The target is a nuclear transport factor 2 family protein from Paracoccaceae.

Target sequence: MECGEAMPEAFSEDVTWEQPATQPLSGKNALLEHLGSRPKPASITVLHAISHGKVGAANGEVTLAIGQTRRFCHVFEFTNTKANCISVIKSYS

Starting nanobody (VHH), numbered sequentially along the chain: QLQLVESGGGLVQAGGSMRLSCAASRNIFLYSMGWHRQAPGKQRELVAKIIYDFVMYADSVKGRFTISRDNTKNTVYLQMNSLKVEDTAVYYCWAVPLTGYPPYWGQGTQVTVSS

Structure prediction before any mutation:
Amino acid sequence: MECGEAMPEAFSEDVTWEQPATQPLSGKNALLEHLGSRPKPASITVLHAISHGKVGAANGEVTLAIGQTRRFCHVFEFTNTKANCISVIKSYS
Amino acid sequence: QLQLVESGGGLVQAGGSMRLSCAASRNIFLYSMGWHRQAPGKQRELVAKIIYDFVMYADSVKGRFTISRDNTKNTVYLQMNSLKVEDTAVYYCWAVPLTGYPPYWGQGTQVTVSS
């Protein structure tokens, strides 16, 4: 069964996540554990998002609970051209 | 149990803007959230989804629609700009735990774009 075929799933089982200055994460479970350990953001605003084929990119701002705002930029690869699930994430901030 | 309530739909002229809201009955921090829509005679299709700050949009809405979330209000928004008649549909908010079980859906809100 393809990722996202039966319900709106976010990540493929073999998803990878590369971030600046950290070890890449491999696998859905490792990624989910890492996301759960992060400080909880208060809000997330997407400024731009584009995609073509199996590749997409988005940037925006995350506001933390203490009120600080951080910018993000991610490049994504998806499991198919319909962008069903994320299989690669490369973060540039 | 997570309950989702959509609001903000209605009638709008082509070229106009509208913002949909989806309020959750509890904390949505560990949920991926998103919107699907269903036009008359068509199958339900993805519009946008957001997991933390990872986002995805359908090709047909890129550059016009923006998803955002406010975790302090347990709410996800869909800002729809430059609306077209083909955007007419029932819009459904959904939430999925990051573990992927089970998905929750709202009842839907009608968006009608007139020429």

All structures and binding effects described here are computed predictions, not measurements.

The starting nanobody is the first template, the best design so far against which a swap is judged. M56Y replaces a CDR2 methionine that touches target F78, A83 and N84. When it is modeled, the complex is about as stable as before, and the template stays. The tyrosine keeps only the F78 contact, so the ring apparently offers no net advantage in this setting.

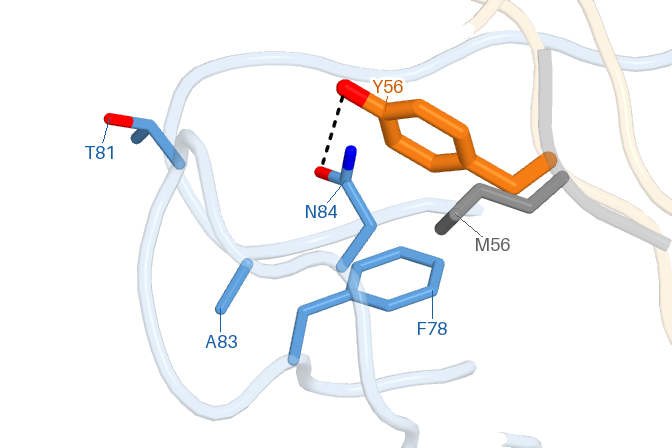
M56Y, with the old side chain in gray, the new one in orange, and target F78, T81, A83 and N84 in blue. Here and below, any dashes link polar atoms that lie close in one sampled model; the text counts only contacts that most of the models share.

D53E lengthens a CDR2 aspartate that lies against target I44, V62, F72 and H74 and hydrogen-bonds to the histidine. The short version: likely much better binding, and this design becomes the template. Glutamate keeps the hydrogen bond and adds a salt bridge to target R70, while binder Y52 gains hydrogen bonds to target R38 and R70. The extra methylene probably brings the charge within reach of the arginine.

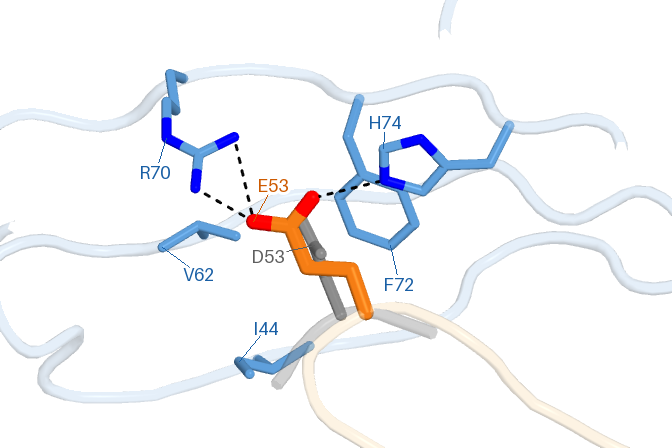
D53E among target I44, V62, R70, F72 and H74.

Y101S shrinks a CDR3 tyrosine that only grazes target M7 and E9. In this variant, predicted binding is about as strong as in the template, which is kept. Serine finds no lasting partner, suggesting that the ring contributes little.

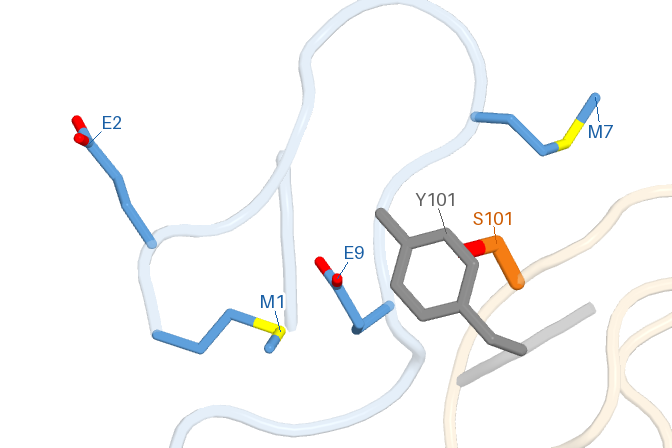
Y101S near target M1, E2, M7 and E9.

M56Y is next made in the E53 template, where the methionine touches target F78 and A83. The modeled complex is stabilized, and the swap is carried forward. Tyrosine holds both contacts and also reaches target S51. Since the same swap is neutral alongside binder D53, the fit of the ring seems to depend on how the rest of CDR2 is seated.

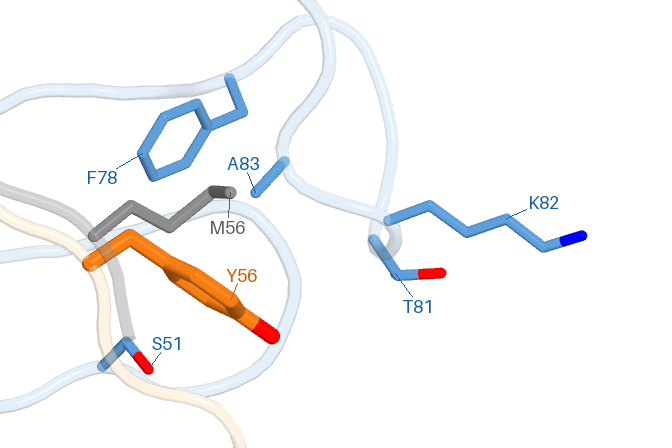
M56Y beside target S51, F78, T81, K82 and A83.

L30Y enlarges a CDR1 leucine that just brushes target G36. In short, binding is likely much worse, and leucine stays. The tyrosine reaches target K40, but binder Y52 loses its contact with target W17 and its hydrogen bond to R38. Accommodating the ring may disturb the neighboring loop.

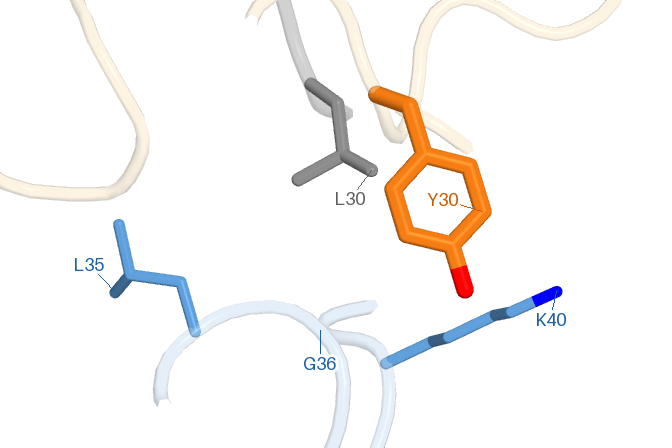
L30Y near target L35, G36 and K40.

E53N puts a shorter, neutral amide in place of the glutamate that pairs with target R70, hydrogen-bonds to H74 and touches V62 and F72. The variant's predicted binding is far weaker than the template's, so it is set aside. Asparagine still bonds to H74 but forms no salt bridge, which suggests that the histidine bond alone is not enough.

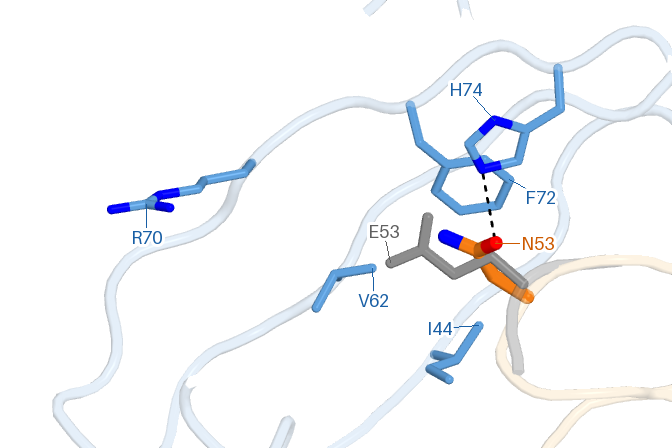
E53N with target I44, V62, R70, F72 and H74.

Y57F removes the hydroxyl from a CDR2 tyrosine resting on target A49. When it is modeled, the complex is stabilized, and F57 joins the template. Phenylalanine rests on the same alanine, so the contacts do not explain the gain. A wholly nonpolar ring may simply be easier to bury there.

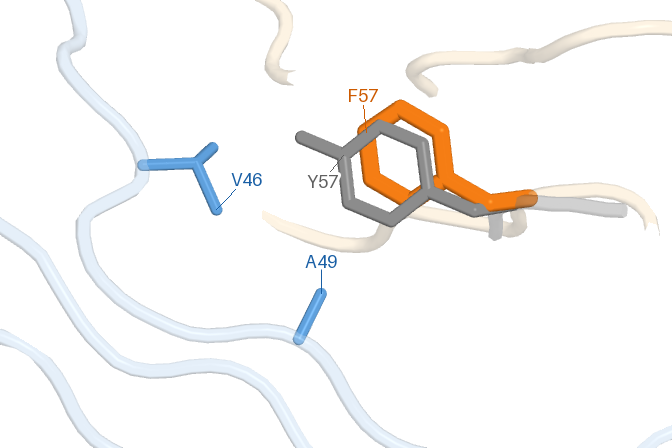
Y57F beside target V46 and A49.

Y52I replaces a CDR2 tyrosine that touches target W17 and L35 and hydrogen-bonds to R38 and R70. The short version: likely no change, and the template stands. Isoleucine retains only the L35 contact, but binder E53 picks up a salt bridge to target R38, which may offset the lost bonds.

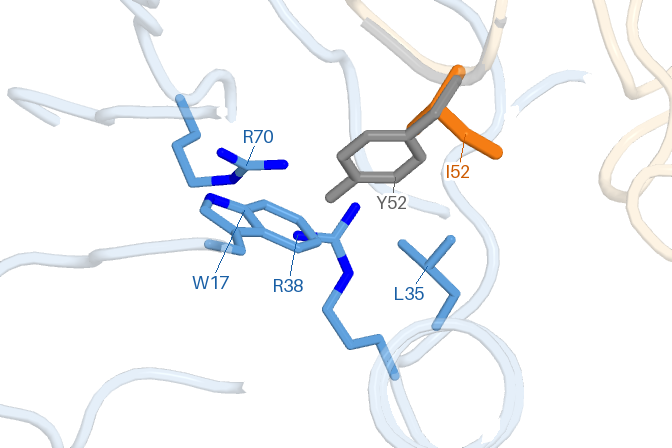
Y52I among target W17, L35, R38 and R70.

W94A strips the indole from a CDR3 residue in contact with target M7. This variant is predicted to bind about as strongly as the template and is not adopted. Alanine still touches M7, so the bulk of tryptophan appears dispensable for that contact.

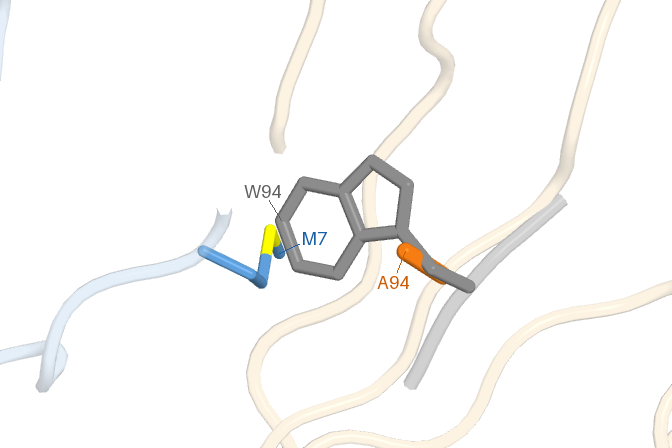
W94A next to target M7.

E53F sets an aromatic ring where the binder's glutamate lies along target I44, V62 and F72 and bonds to R70 and H74. In the model, the complex is greatly destabilized, and glutamate is retained. Phenylalanine touches the same nonpolar residues and H74, but can make neither the salt bridge nor the hydrogen bond. Hydrophobic contact seems a poor substitute for these polar links.

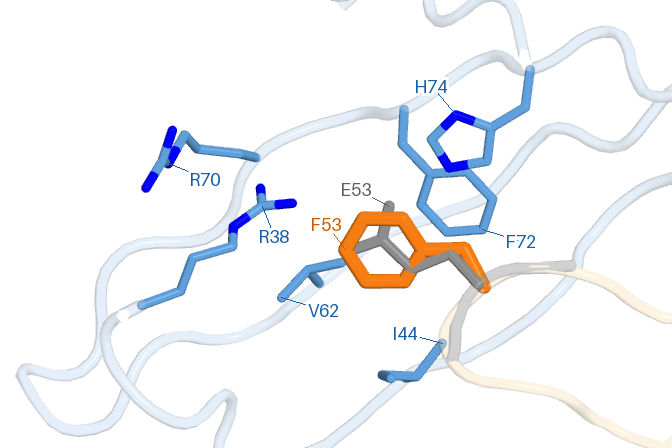
E53F among target R38, I44, V62, R70, F72 and H74.

F29Q exchanges a CDR1 phenylalanine lying against target K40 and P41 for a flexible amide. In brief, binding is likely much worse, and the swap is dropped. Glutamine keeps K40 but loses P41, and neighboring binder L30 comes away from target L35 and G36. Aromatic rings stack well on proline, and this pairing may hold CDR1 in place.

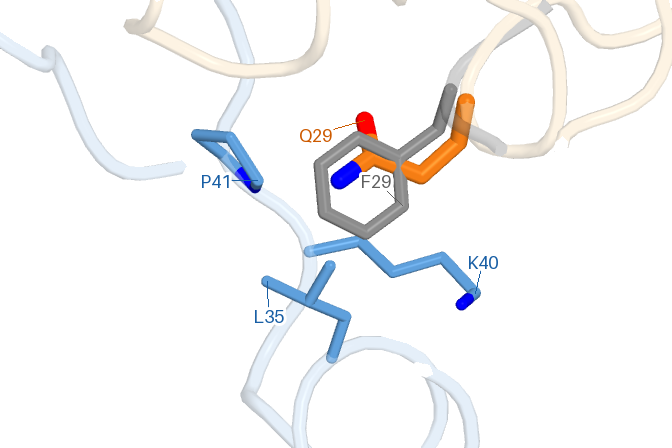
F29Q beside target L35, K40 and P41.

G100K adds a positive side chain to a CDR3 glycine in marginal contact with target E9. Predicted binding roughly matches that of the template, which is unchanged. Despite the nearby acid, lysine makes no persistent contact and probably remains in solvent.

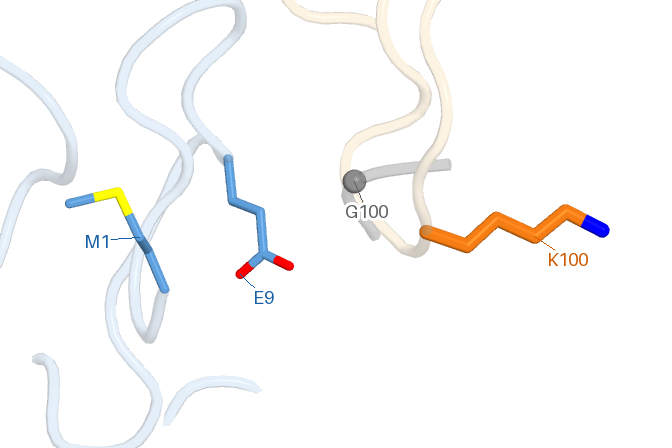
G100K near target M1 and E9.

V55L extends a CDR2 valine that sits against target V46. When it is modeled, the complex is destabilized, so the swap is not kept. Leucine touches target A49 and A58 as well as V46. These added contacts may reflect crowding, with the larger side chain propping the binder away from the target's strands.

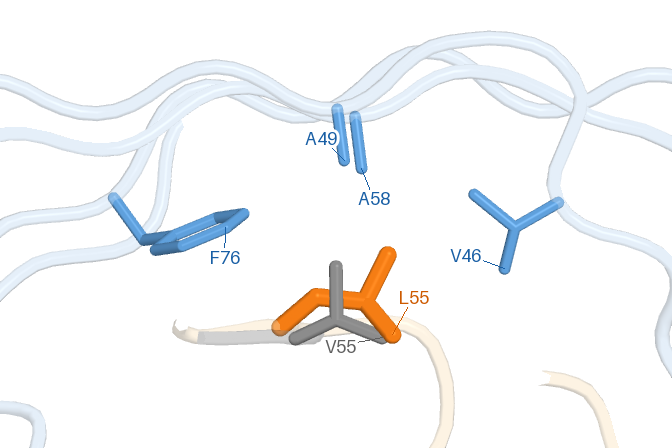
V55L among target V46, A49, A58 and F76.

L98T replaces a CDR3 leucine that meets target F11 and the helix residue L32. The short version: likely worse binding, and leucine remains. Threonine keeps L32 but no longer reaches F11. It is probably too short and too polar to cover this hydrophobic patch.

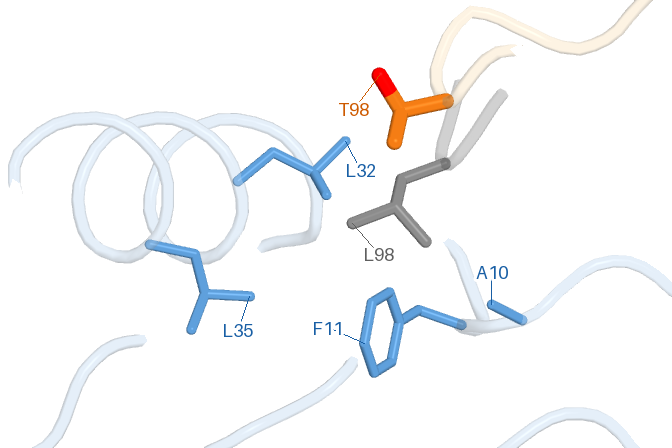
L98T with target A10, F11, L32 and L35.

F54A removes a CDR2 ring surrounded by target F11, W17, H74, F76, I86 and I89. In this variant, computed binding is far weaker than in the template, which keeps its phenylalanine. Alanine reaches only F76, presumably leaving a largely hydrophobic pocket unfilled.

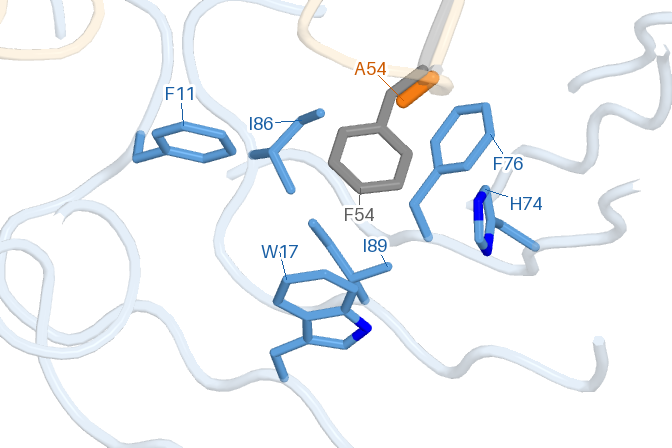
F54A among target F11, W17, H74, F76, I86 and I89.

F54Y adds a hydroxyl to the same binder ring, within the same aromatic and aliphatic surroundings. The modeled complex is destabilized, though less than with alanine, and the template holds. Tyrosine preserves the pocket contacts except the one with target W17. The ring probably still fills the space, while its hydroxyl is buried without a hydrogen-bond partner on the target.

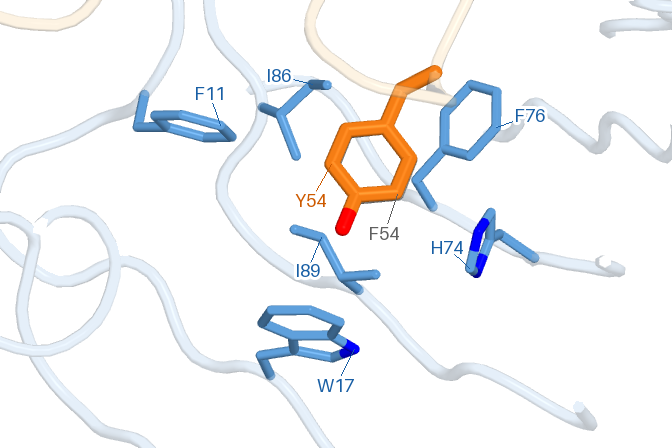
F54Y among target F11, W17, H74, F76, I86 and I89.

E53V substitutes a small, branched hydrocarbon for the glutamate that touches target I44, V62 and F72 and bonds to R70 and H74. In short, much worse binding is likely, and the design is set aside. Valine touches I44, F72 and H74 without either polar bond. As with phenylalanine, the nonpolar part of the site is apparently served while the arginine is left without its partner.

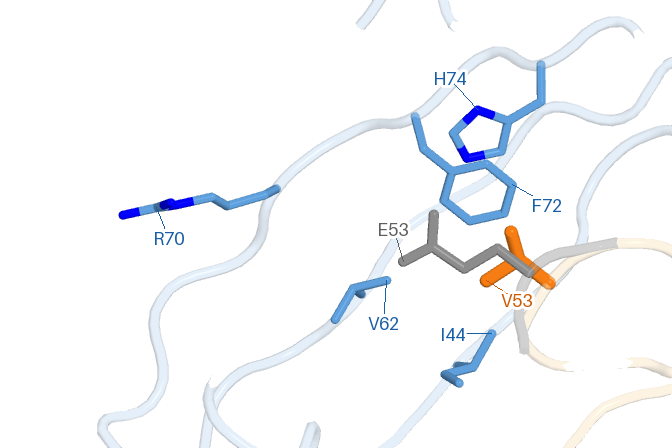
E53V with target I44, V62, R70, F72 and H74.

V55A trims the CDR2 valine that contacts target V46. The variant's predicted binding is stronger than the template's, and it takes over that role. Alanine still touches target V46, binder I50 now does too, and framework residue I67 forms a backbone-to-backbone hydrogen bond with it. Taken with the leucine result, this suggests that a smaller side chain lets the binder settle closer and extend its pairing with the target strand.

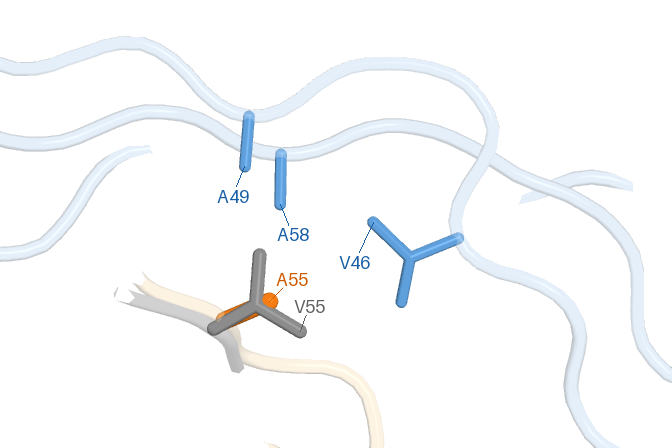
V55A beside target V46, A49 and A58.

E53D keeps the charge but shortens the binder side chain that runs past target I44, V62 and F72 and bonds to R70 and H74. When it is modeled, the complex is strongly destabilized, and glutamate stays. Aspartate holds the H74 hydrogen bond, but the salt bridge disappears, as does the bond from binder Y52 to target R70. This mirrors D53E and implies that the charge needs sufficient reach.

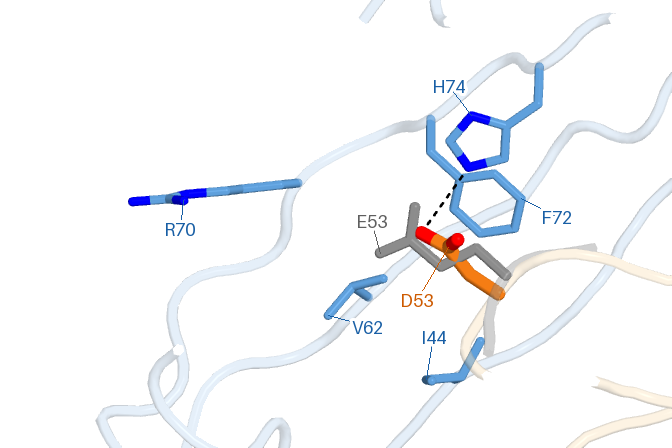
E53D with target I44, V62, R70, F72 and H74.

The best design of the series carries D53E, V55A, M56Y and Y57F, all in CDR2. It is predicted to bind far better than the starting nanobody, and its interface is modeled with confidence.

Final sequence: QLQLVESGGGLVQAGGSMRLSCAASRNIFLYSMGWHRQAPGKQRELVAKIIYEFAYFADSVKGRFTISRDNTKNTVYLQMNSLKVEDTAVYYCWAVPLTGYPPYWGQGTQVTVSS

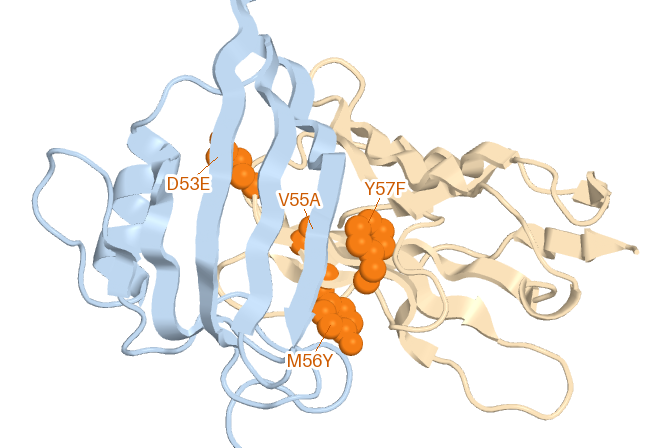
The whole final complex, with the target in pale blue, the binder in pale orange and the side chains that differ from the start as orange spheres.

Against this target, the predictions favor an interface centered on CDR2. Binder position 53 wants glutamate, which engages both target R70 and H74, and position 54 wants phenylalanine in the pocket lined by target F11, W17 and F76. Position 55 does best as a small alanine, which accompanies longer backbone pairing between the framework and the target strand from A42 to V46. Tyrosine is favored at 56 once E53 is present, and phenylalanine at 57. Outside CDR2, the models favor keeping binder F29 against target P41 and binder L98 against target F11 and L32.

They disfavor shorter or uncharged residues at binder position 53, a cavity or hydroxyl at 54, added bulk at 30 or 55, and polar replacements at 29 or 98. The swaps tried at 52, 94, 100 and 101 make little predicted difference.